# Side-chain swaps in a minibinder against YcnE

The target is the putative monooxygenase YcnE from Methanobrevibacter.

Target sequence: MIFVLAKMVIKNSRNNEFLKATENLIEKTRLETGNISYNLYADTEENNVFMMVEQWENNELLDKHLNTDHFKDFEEEVKDILAEEIDIRQYTVN

Starting minibinder: SREEEARILREIIEKIRELIRAVEEGDEERKERIFEEVAKLVRKIAKSDLLRRPAYRFMYLGVDVEAEKLRFFLGIFRALLREVERRIAQ

Folding the sequences together gives this model.
Amino acid sequence: MIFVLAKMVIKNSRNNEFLKATENLIEKTRLETGNISYNLYADTEENNVFMMVEQWENNELLDKHLNTDHFKDFEEEVKDILAEEIDIRQYTVN
Amino acid sequence: SREEEARILREIIEKIRELIRAVEEGDEERKERIFEEVAKLVRKIAKSDLLRRPAYRFMYLGVDVEAEKLRFFLGIFRALLREVERRIAQ
């Protein structure tokens, strides 16, 4: 099992654009073979900071996710609204 | 800028070569250190229109990545460096 933590920091006043961009991403990702969970969390103290917490069956199915249209669409939609590079951490859990 | 992209790509390529060596030698401490260094560099190019897709794909790798996968990315980043350099010269 693979855990993914993707921390995203959004430019001031761009949160609604970001949240709208995640709607299709989340909906479609949860339908993918190999997705165990896919949940977006907001930082309660820093209102422009979000974390996607993901669980995947294996790296091959995660790789397939990165090539989907809904992931590619998300990448394009957020490229100009992120304040920083996305901080992604992956962990293998037994 | 394309000059900045080329500079960062050269550093990524050098560091991935070092990372492959650490993986193959089983040097876990050096592997973890170099992996973090490469990840930081790759995040810097993730906003580039040309480099965004391969950068994102690399960013999803874990520290337990195998040398074969790293060689795949080394090839991709070398090809991208050649393209960036070609655009600078144009």
């Amino acid at each position: 099992m693979i855990f993914v933590l993707a921390k995203m920091v959004i430019k001031n006043s761009r949160n609604n654009e970001f949240l709208k961009a995640t709607e299709n991403l989340i909906e479609k990702t949860r339908l993918e073979t190999g997705n165990i969970s896919y949940n977006l969390y907001a930082d309660t103290e820093e209102n422009n900071v979000f974390m996607m917490v993901e669980q995947w069956e294996n790296n091959e199915l995660l790789d397939k996710h990165l090539n989907t249209d809904h992931f590619k669409d998300f990448e394009e939609e957020v490229k100009d609204i992120l304040a920083e590079e996305i901080d992604i951490r992956q962990y293998t859990v037994n | 800028s394309r000059e900045e992209e080329a500079r960062i790509l050269r550093e990524i390529i050098e560091k991935i070569r070092e990372l492959i060596r650490a993986v193959e030698e089983g040097d876990e401490e050096r592997k973890e250190r170099i992996f973090e260094e490469v990840a930081k560099l790759v995040r810097k190019i993730a906003k580039s229109d040309l480099l965004r897709r391969p950068a994102y794909r690399f960013m999803y790798l874990g520290v337990d990545v195998e040398a074969e996968k790293l060689r795949f990315f080394l090839g991709i980043f070398r090809a991208l460096l050649r393209e960036v350099e070609r655009r600078i010269a144009q």

All structures and effects on binding are computed, not measured, and reflect how a structure prediction model judges the interface.

## 1. Arg43Lys

The starting design is our reference, the best design so far. Its Arg43, in helix 2, rests on target Glu85, pairs with Asp87 and lies near the like-charged Arg89. With Arg43Lys, the modelled complex seems about as tightly bound, so the reference stays. Lysine keeps only the Glu85 contact; losing an attraction and a repulsion together may roughly balance out.

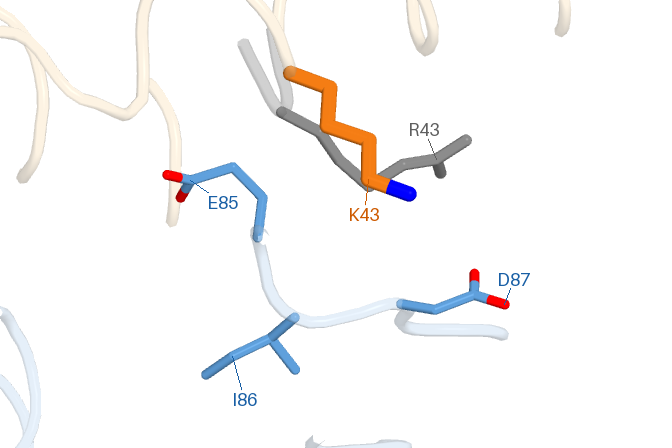
Arg43Lys, with the old side chain gray, the new one orange, and target Glu85, Ile86 and Asp87 blue. Throughout, dashed lines are the polar contacts of just the one model drawn; a bond that most other predictions lack is treated as absent in the text.

## 2. Glu32Arg + Ala39His + Leu61Gln

Binder Glu32 and Ala39, in helix 2, make no lasting target contact, while loop residue Leu61 grazes target Gln90. Predicted affinity rises sharply, and this mutant becomes the reference.

His39 hydrogen-bonds to target Asp87 and Arg89 and lies against the latter. Arg32 stays unengaged, and Gln61 only brushes target Asp63 and Gln90. Nearby, binder Arg43 moves its salt bridge to target Glu84. Histidine can both donate and accept hydrogen bonds, which plausibly suits this strand of mixed charge, but no swap here is tested alone.

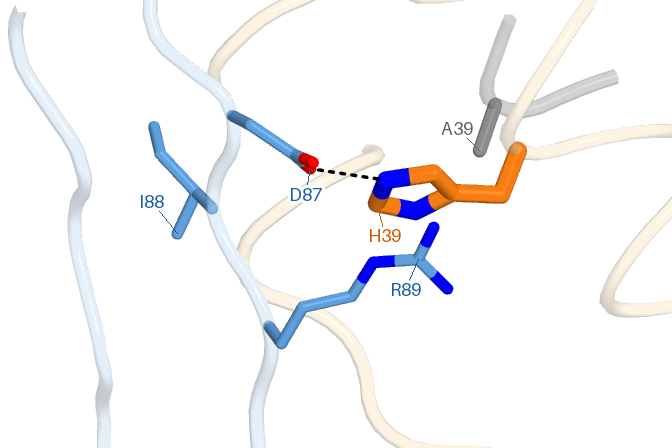
Ala39His beside target Asp87, Ile88 and Arg89.

## 3. Arg53His + Arg78Gln + Arg82Lys

Binder Arg53, in helix 3, pairs with target Glu75, leans on the like-charged Lys72, and hydrogen-bonds to Asn67 and the Leu66 backbone. Binder Arg78 and Arg82, in helix 4, have no regular target partner. Carrying these swaps, the binder is predicted to bind far worse than the reference. It cannot be placed reliably. Histidine may lack the reach and charge needed at 53, though the other swaps could contribute.

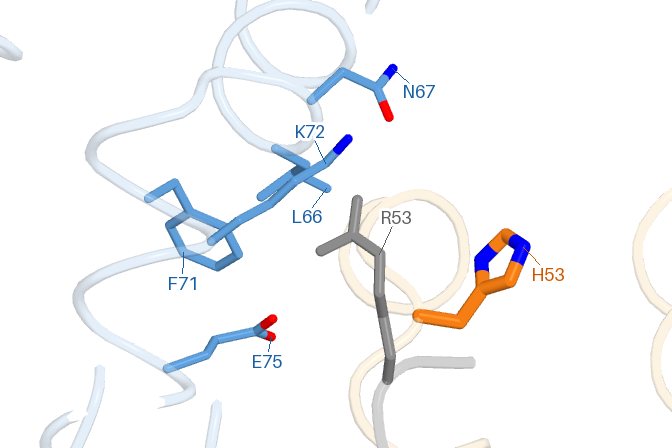
Arg53His, overlaid on the reference pose, near target Leu66, Asn67, Lys72 and Glu75.

## 4. Arg53His + Arg82Lys + Glu85Arg

Binder Arg53, the partner of target Glu75, changes again, now with the binder's own Arg82 and Glu85, both unengaged in helix 4. This mutant is expected to be a much weaker binder than the reference. No trustworthy pose emerges. Of the swaps shared with the previous mutant, Arg53His is a likelier cause than Arg82Lys because it alters the interface directly.

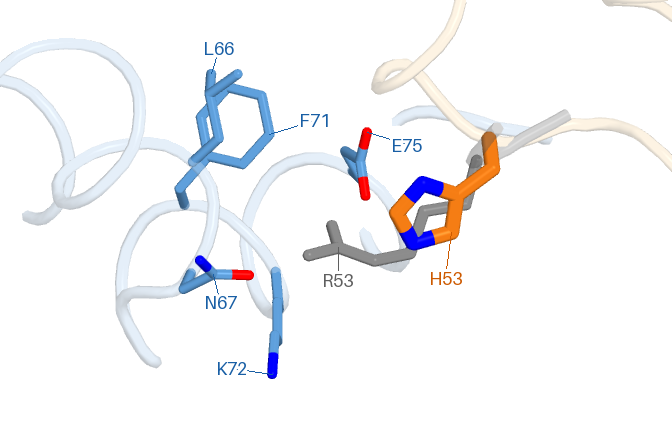
Arg53His on the reference pose, with target Phe71, Lys72 and Glu75.

## 5. Arg43His

Binder Arg43 now pairs with target Glu84, hydrogen-bonds to the Glu85 backbone and rests against Glu85 and Asp87. With Arg43His, the modelled complex seems more tightly bound, and the swap joins the reference.

Histidine keeps the backbone bond and packing without the salt bridge. Elsewhere, binder Arg57 gains a hydrogen bond to the target Leu66 backbone, while binder Arg53 loses its bond to target Asn67. Fit and hydrogen bonding may matter more at 43 than a full positive charge.

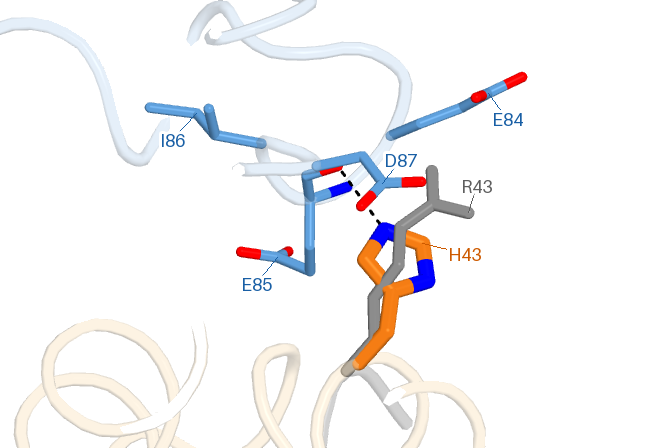
Arg43His beside target Glu84, Glu85 and Asp87.

## 6. Glu36Asp + Arg53Tyr + Met59Glu

Binder Glu36, in helix 2, pairs with target Arg89. In helix 3, Arg53 pairs with target Glu75 and Met59 covers target Ile88. Computed affinity drops steeply, and the swaps are discarded. The binding geometry is uncertain, and each swap has a possible cost: aspartate has less reach, tyrosine lacks the positive charge, and glutamate brings charge to a hydrophobic contact.

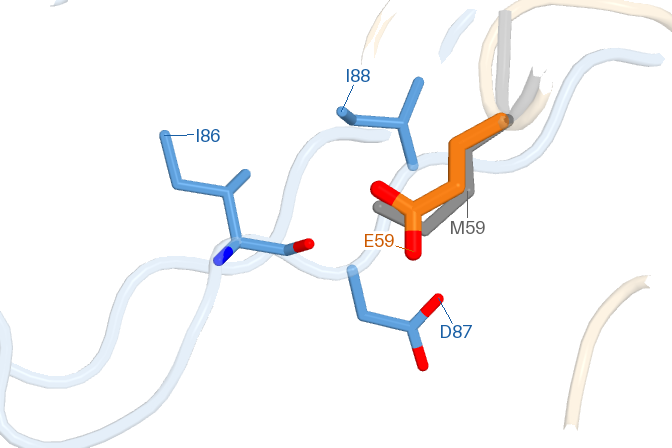
Met59Glu, overlaid on the reference pose, near target Ile86, Asp87 and Ile88.

## 7. Arg52Lys

Binder Arg52, in helix 3, only skims target Lys79 and Glu85. Carrying Arg52Lys, the binder is predicted to bind much worse than the reference. Lysine grazes target Glu76, and binder His39 and His43 lose their hydrogen bonds to the target. The sparse local contacts do not explain so large a loss, though the changes on helix 2 suggest a shift in how the binder sits.

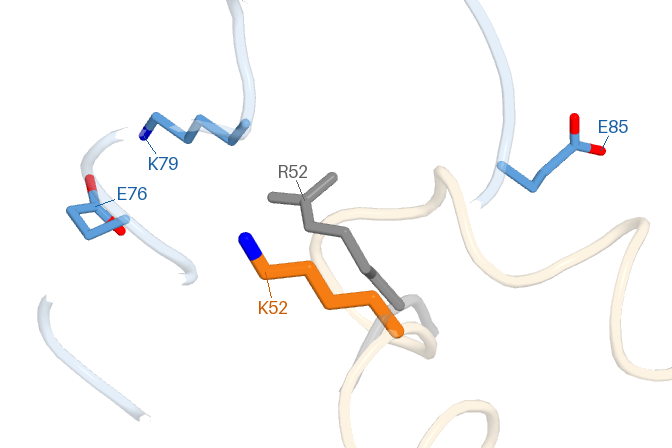
Arg52Lys with target Glu76, Lys79 and Glu85.

## 8. Tyr56Asn

Binder Tyr56, in helix 3, nestles against target Glu75, Ile86 and Ile88, hydrogen-bonding to Glu85 and the Ile86 backbone. By prediction, Tyr56Asn probably makes a far weaker binder than the reference. No dependable placement is found. Asparagine can hydrogen-bond, but is presumably too small and polar to replace a ring against the isoleucines.

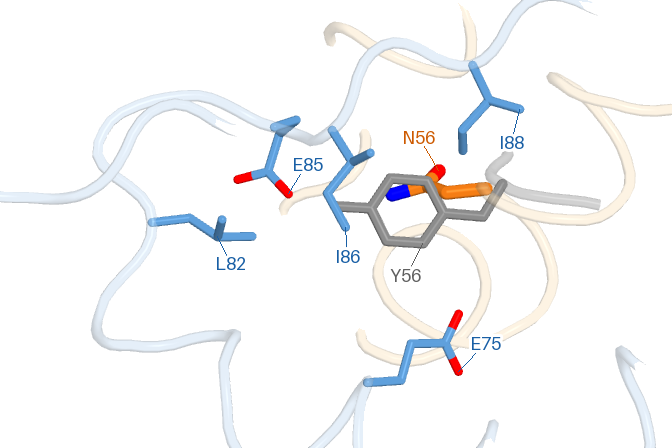
Tyr56Asn on the reference pose, among target Glu75, Glu85, Ile86 and Ile88.

## 9. Ala46Ser + Arg53Leu + Met59Leu

Binder Ala46, in helix 2, touches target Glu85; Arg53 meets target Lys72 and Glu75, and Met59 meets target Ile88. With these swaps, the modelled complex seems far more loosely bound, so the reference stands. The new contacts are unresolved. Leucine at 53 cannot form a salt bridge, a plausible cost that we cannot separate from the other swaps.

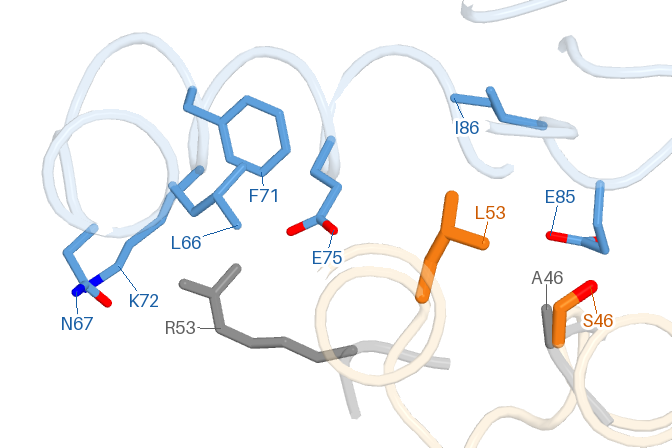
Arg53Leu and Ala46Ser on the reference pose, with target Lys72, Glu75 and Glu85.

## 10. Arg53Ala + Arg57Glu + Tyr60His

Along binder helix 3, Arg53 pairs with target Glu75 and Arg57 holds target Leu66. Binder Tyr60 sits among target Val4, Leu62, Leu66, Phe71 and Ile88. Predicted affinity falls far below the reference, and the mutant has no well-defined pose. A lost salt bridge, a reversed charge and a smaller, more polar ring could each be responsible.

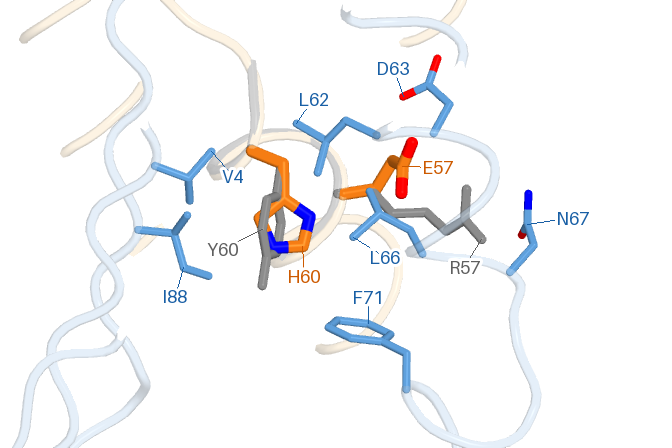
Tyr60His and Arg57Glu on the reference pose, near target Val4, Leu62, Leu66 and Phe71.

## 11. His43Arg + Met59Gln + Ala79Glu

Binder His43 contacts target Glu85 and Asp87, Met59 touches target Ile88, and Ala79, in helix 4, has no persistent target contact. Carrying these swaps, the binder is computed to bind far worse than the reference. Its position is uncertain. Arginine at 43 undoes an earlier gain, and polar glutamine may suit target Ile88 poorly; an effect of Ala79Glu cannot be excluded.

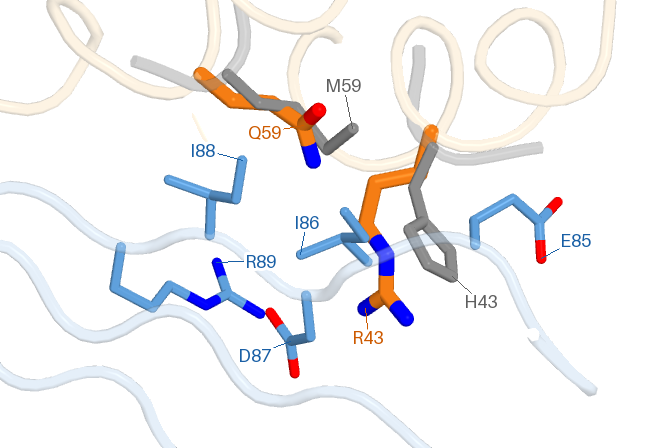
His43Arg and Met59Gln with target Glu85, Asp87 and Ile88.

## 12. Tyr60Glu

Binder Tyr60 occupies the hydrophobic patch around target Leu62 and Phe71 and makes a backbone hydrogen bond to target Gln90. With glutamate there, the design is expected to be a far weaker binder than the reference. No reliable arrangement appears. The likely penalty is losing aromatic packing while bringing a charge among nonpolar side chains.

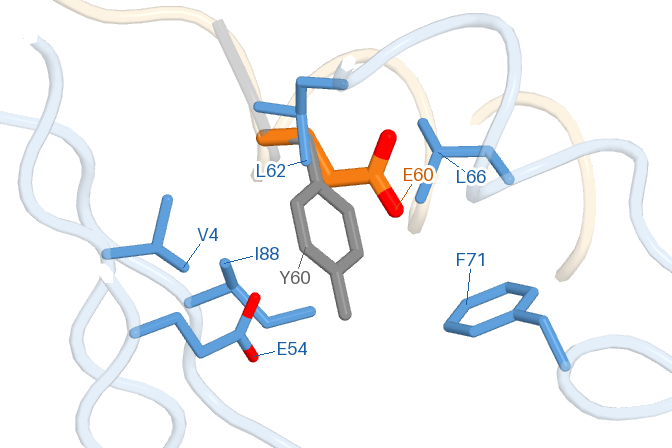
Tyr60Glu on the reference pose, among target Val4, Glu54, Leu62, Leu66, Phe71 and Ile88.

## 13. Lys69Asn

Binder Lys69, in helix 4, forms a salt bridge with target Asp63. With Lys69Asn, the modelled complex seems more loosely bound, so lysine stays. The shorter, neutral asparagine finds no lasting partner. Binder Arg57 takes up target Asp63 but gives up its bond to the target Leu66 backbone, apparently an incomplete compensation.

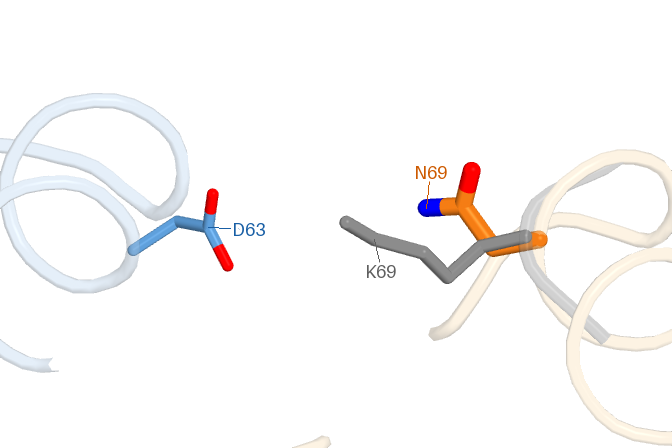
Lys69Asn beside target Asp63.

## 14. Ala46Asn + Tyr56Arg + Gly62Thr

Binder Ala46 touches target Glu85, Tyr56 covers target Ile86 and Ile88, and loop residue Gly62 makes a backbone hydrogen bond to target Gln90. Computed affinity is sharply down, and the reference is unchanged. Without a credible pose, we can only infer that the lost ring, added bulk at 46 or a less flexible loop is to blame.

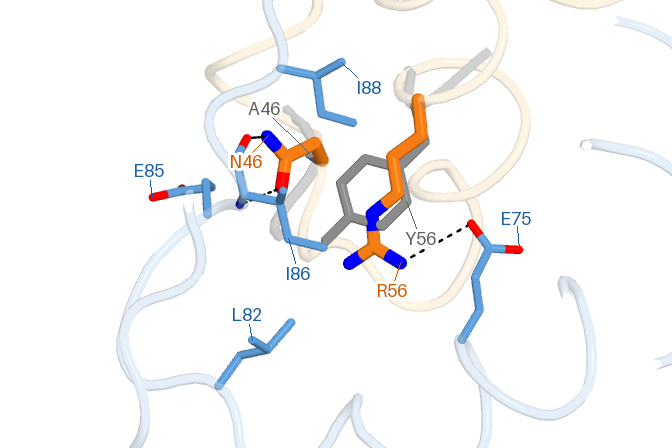
Tyr56Arg and Ala46Asn with target Glu75, Glu85, Ile86 and Ile88.

## 15. Arg52Tyr

We return to binder Arg52 and its glancing contacts with target Lys79 and Glu85. Carrying Arg52Tyr, the binder is predicted to bind far worse than the reference. Its placement is unresolved. Neither lysine's charge nor tyrosine's bulk substitutes, suggesting a role for arginine that its contacts do not reveal.

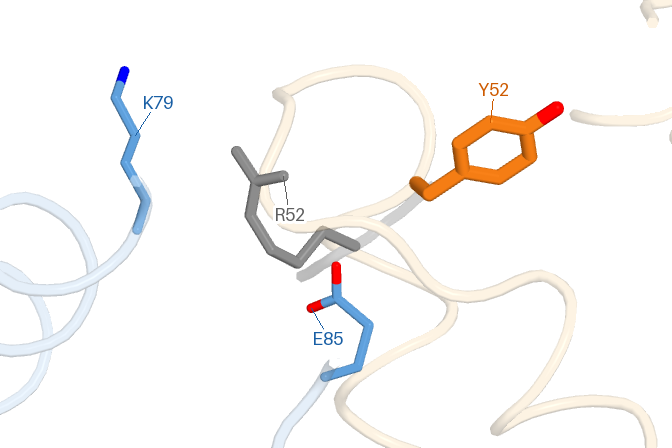
Arg52Tyr near target Lys79 and Glu85.

## 16. Arg53Asp

Binder Arg53, which lies along target Lys72 and pairs with Glu75, now changes alone. The prediction makes this mutant probably a much weaker binder than the reference. No convincing pose results. Aspartate may be repelled by target Glu75, and like every other replacement tried here, it lacks the long, positive side chain that the salt bridge seems to need.

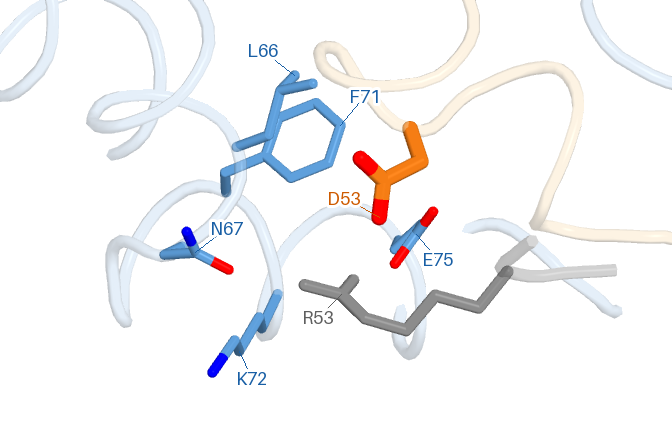
Arg53Asp, overlaid on the reference pose, near target Lys72 and Glu75.

## 17. Ala46Glu

The small methyl group of binder Ala46 sits against target Glu85. With Ala46Glu, the modelled complex seems far more loosely bound, and alanine stays. New contacts cannot be assigned, but a larger, negative side chain probably crowds or repels this acidic stretch.

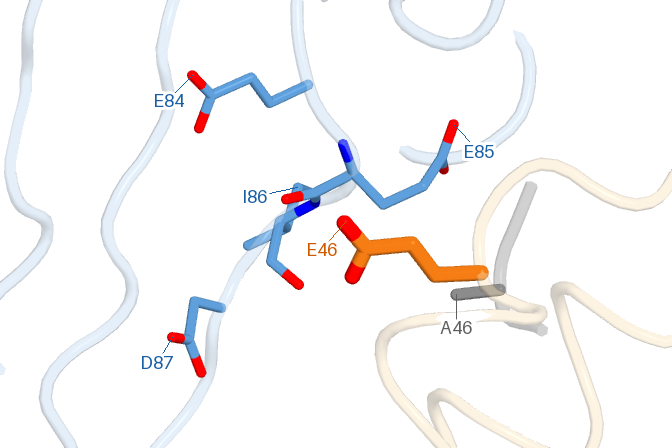
Ala46Glu on the reference pose, beside target Glu84, Glu85 and Asp87.

## What the target wants from a binder

The best design carries Glu32Arg + Ala39His + Arg43His + Leu61Gln and is predicted to bind far better than the start.

Final sequence: SREEEARILREIIEKIRELIRAVEEGDEERKRRIFEEVHKLVHKIAKSDLLRRPAYRFMYQGVDVEAEKLRFFLGIFRALLREVERRIAQ

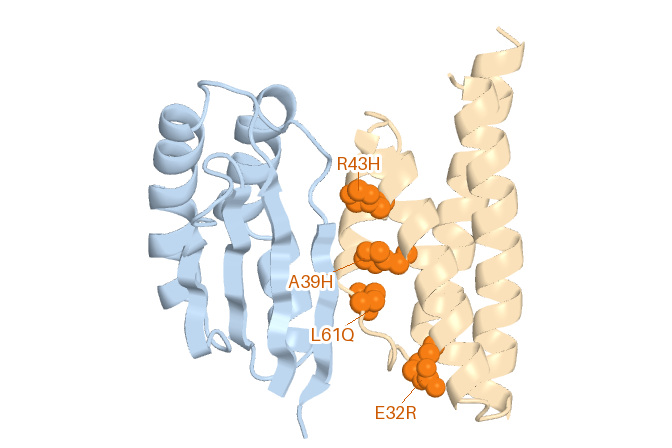
The final complex, with the target pale blue, the binder pale orange and side chains that differ from the start as orange spheres.

The predictions favor a hydrophobic center on binder helix 3: aromatic Tyr60 against target Val4, Leu62, Leu66, Phe71 and Ile88, and aromatic Tyr56 against target Ile86 and Ile88. Long, positive side chains flank it, with binder Arg53 reaching target Glu75 and binder Lys69 reaching target Asp63. Arginine is also preferred at binder position 52, for unclear reasons.

On helix 2, the predictions favor a hydrogen-bonding histidine at 43 and a small residue at 46, both against target Glu85. Binder His39 appears to suit target Asp87 and Arg89, although it is never tested alone. The same caution applies to the contacts made by binder Glu36, Arg57, Met59 and Gly62.

The predictions disfavor replacing either tyrosine with a small polar or charged residue, placing acids at binder positions 46 or 53, and removing the charge at 69. Even a conservative swap at a lightly touching position, such as Arg52Lys, can carry a large predicted cost.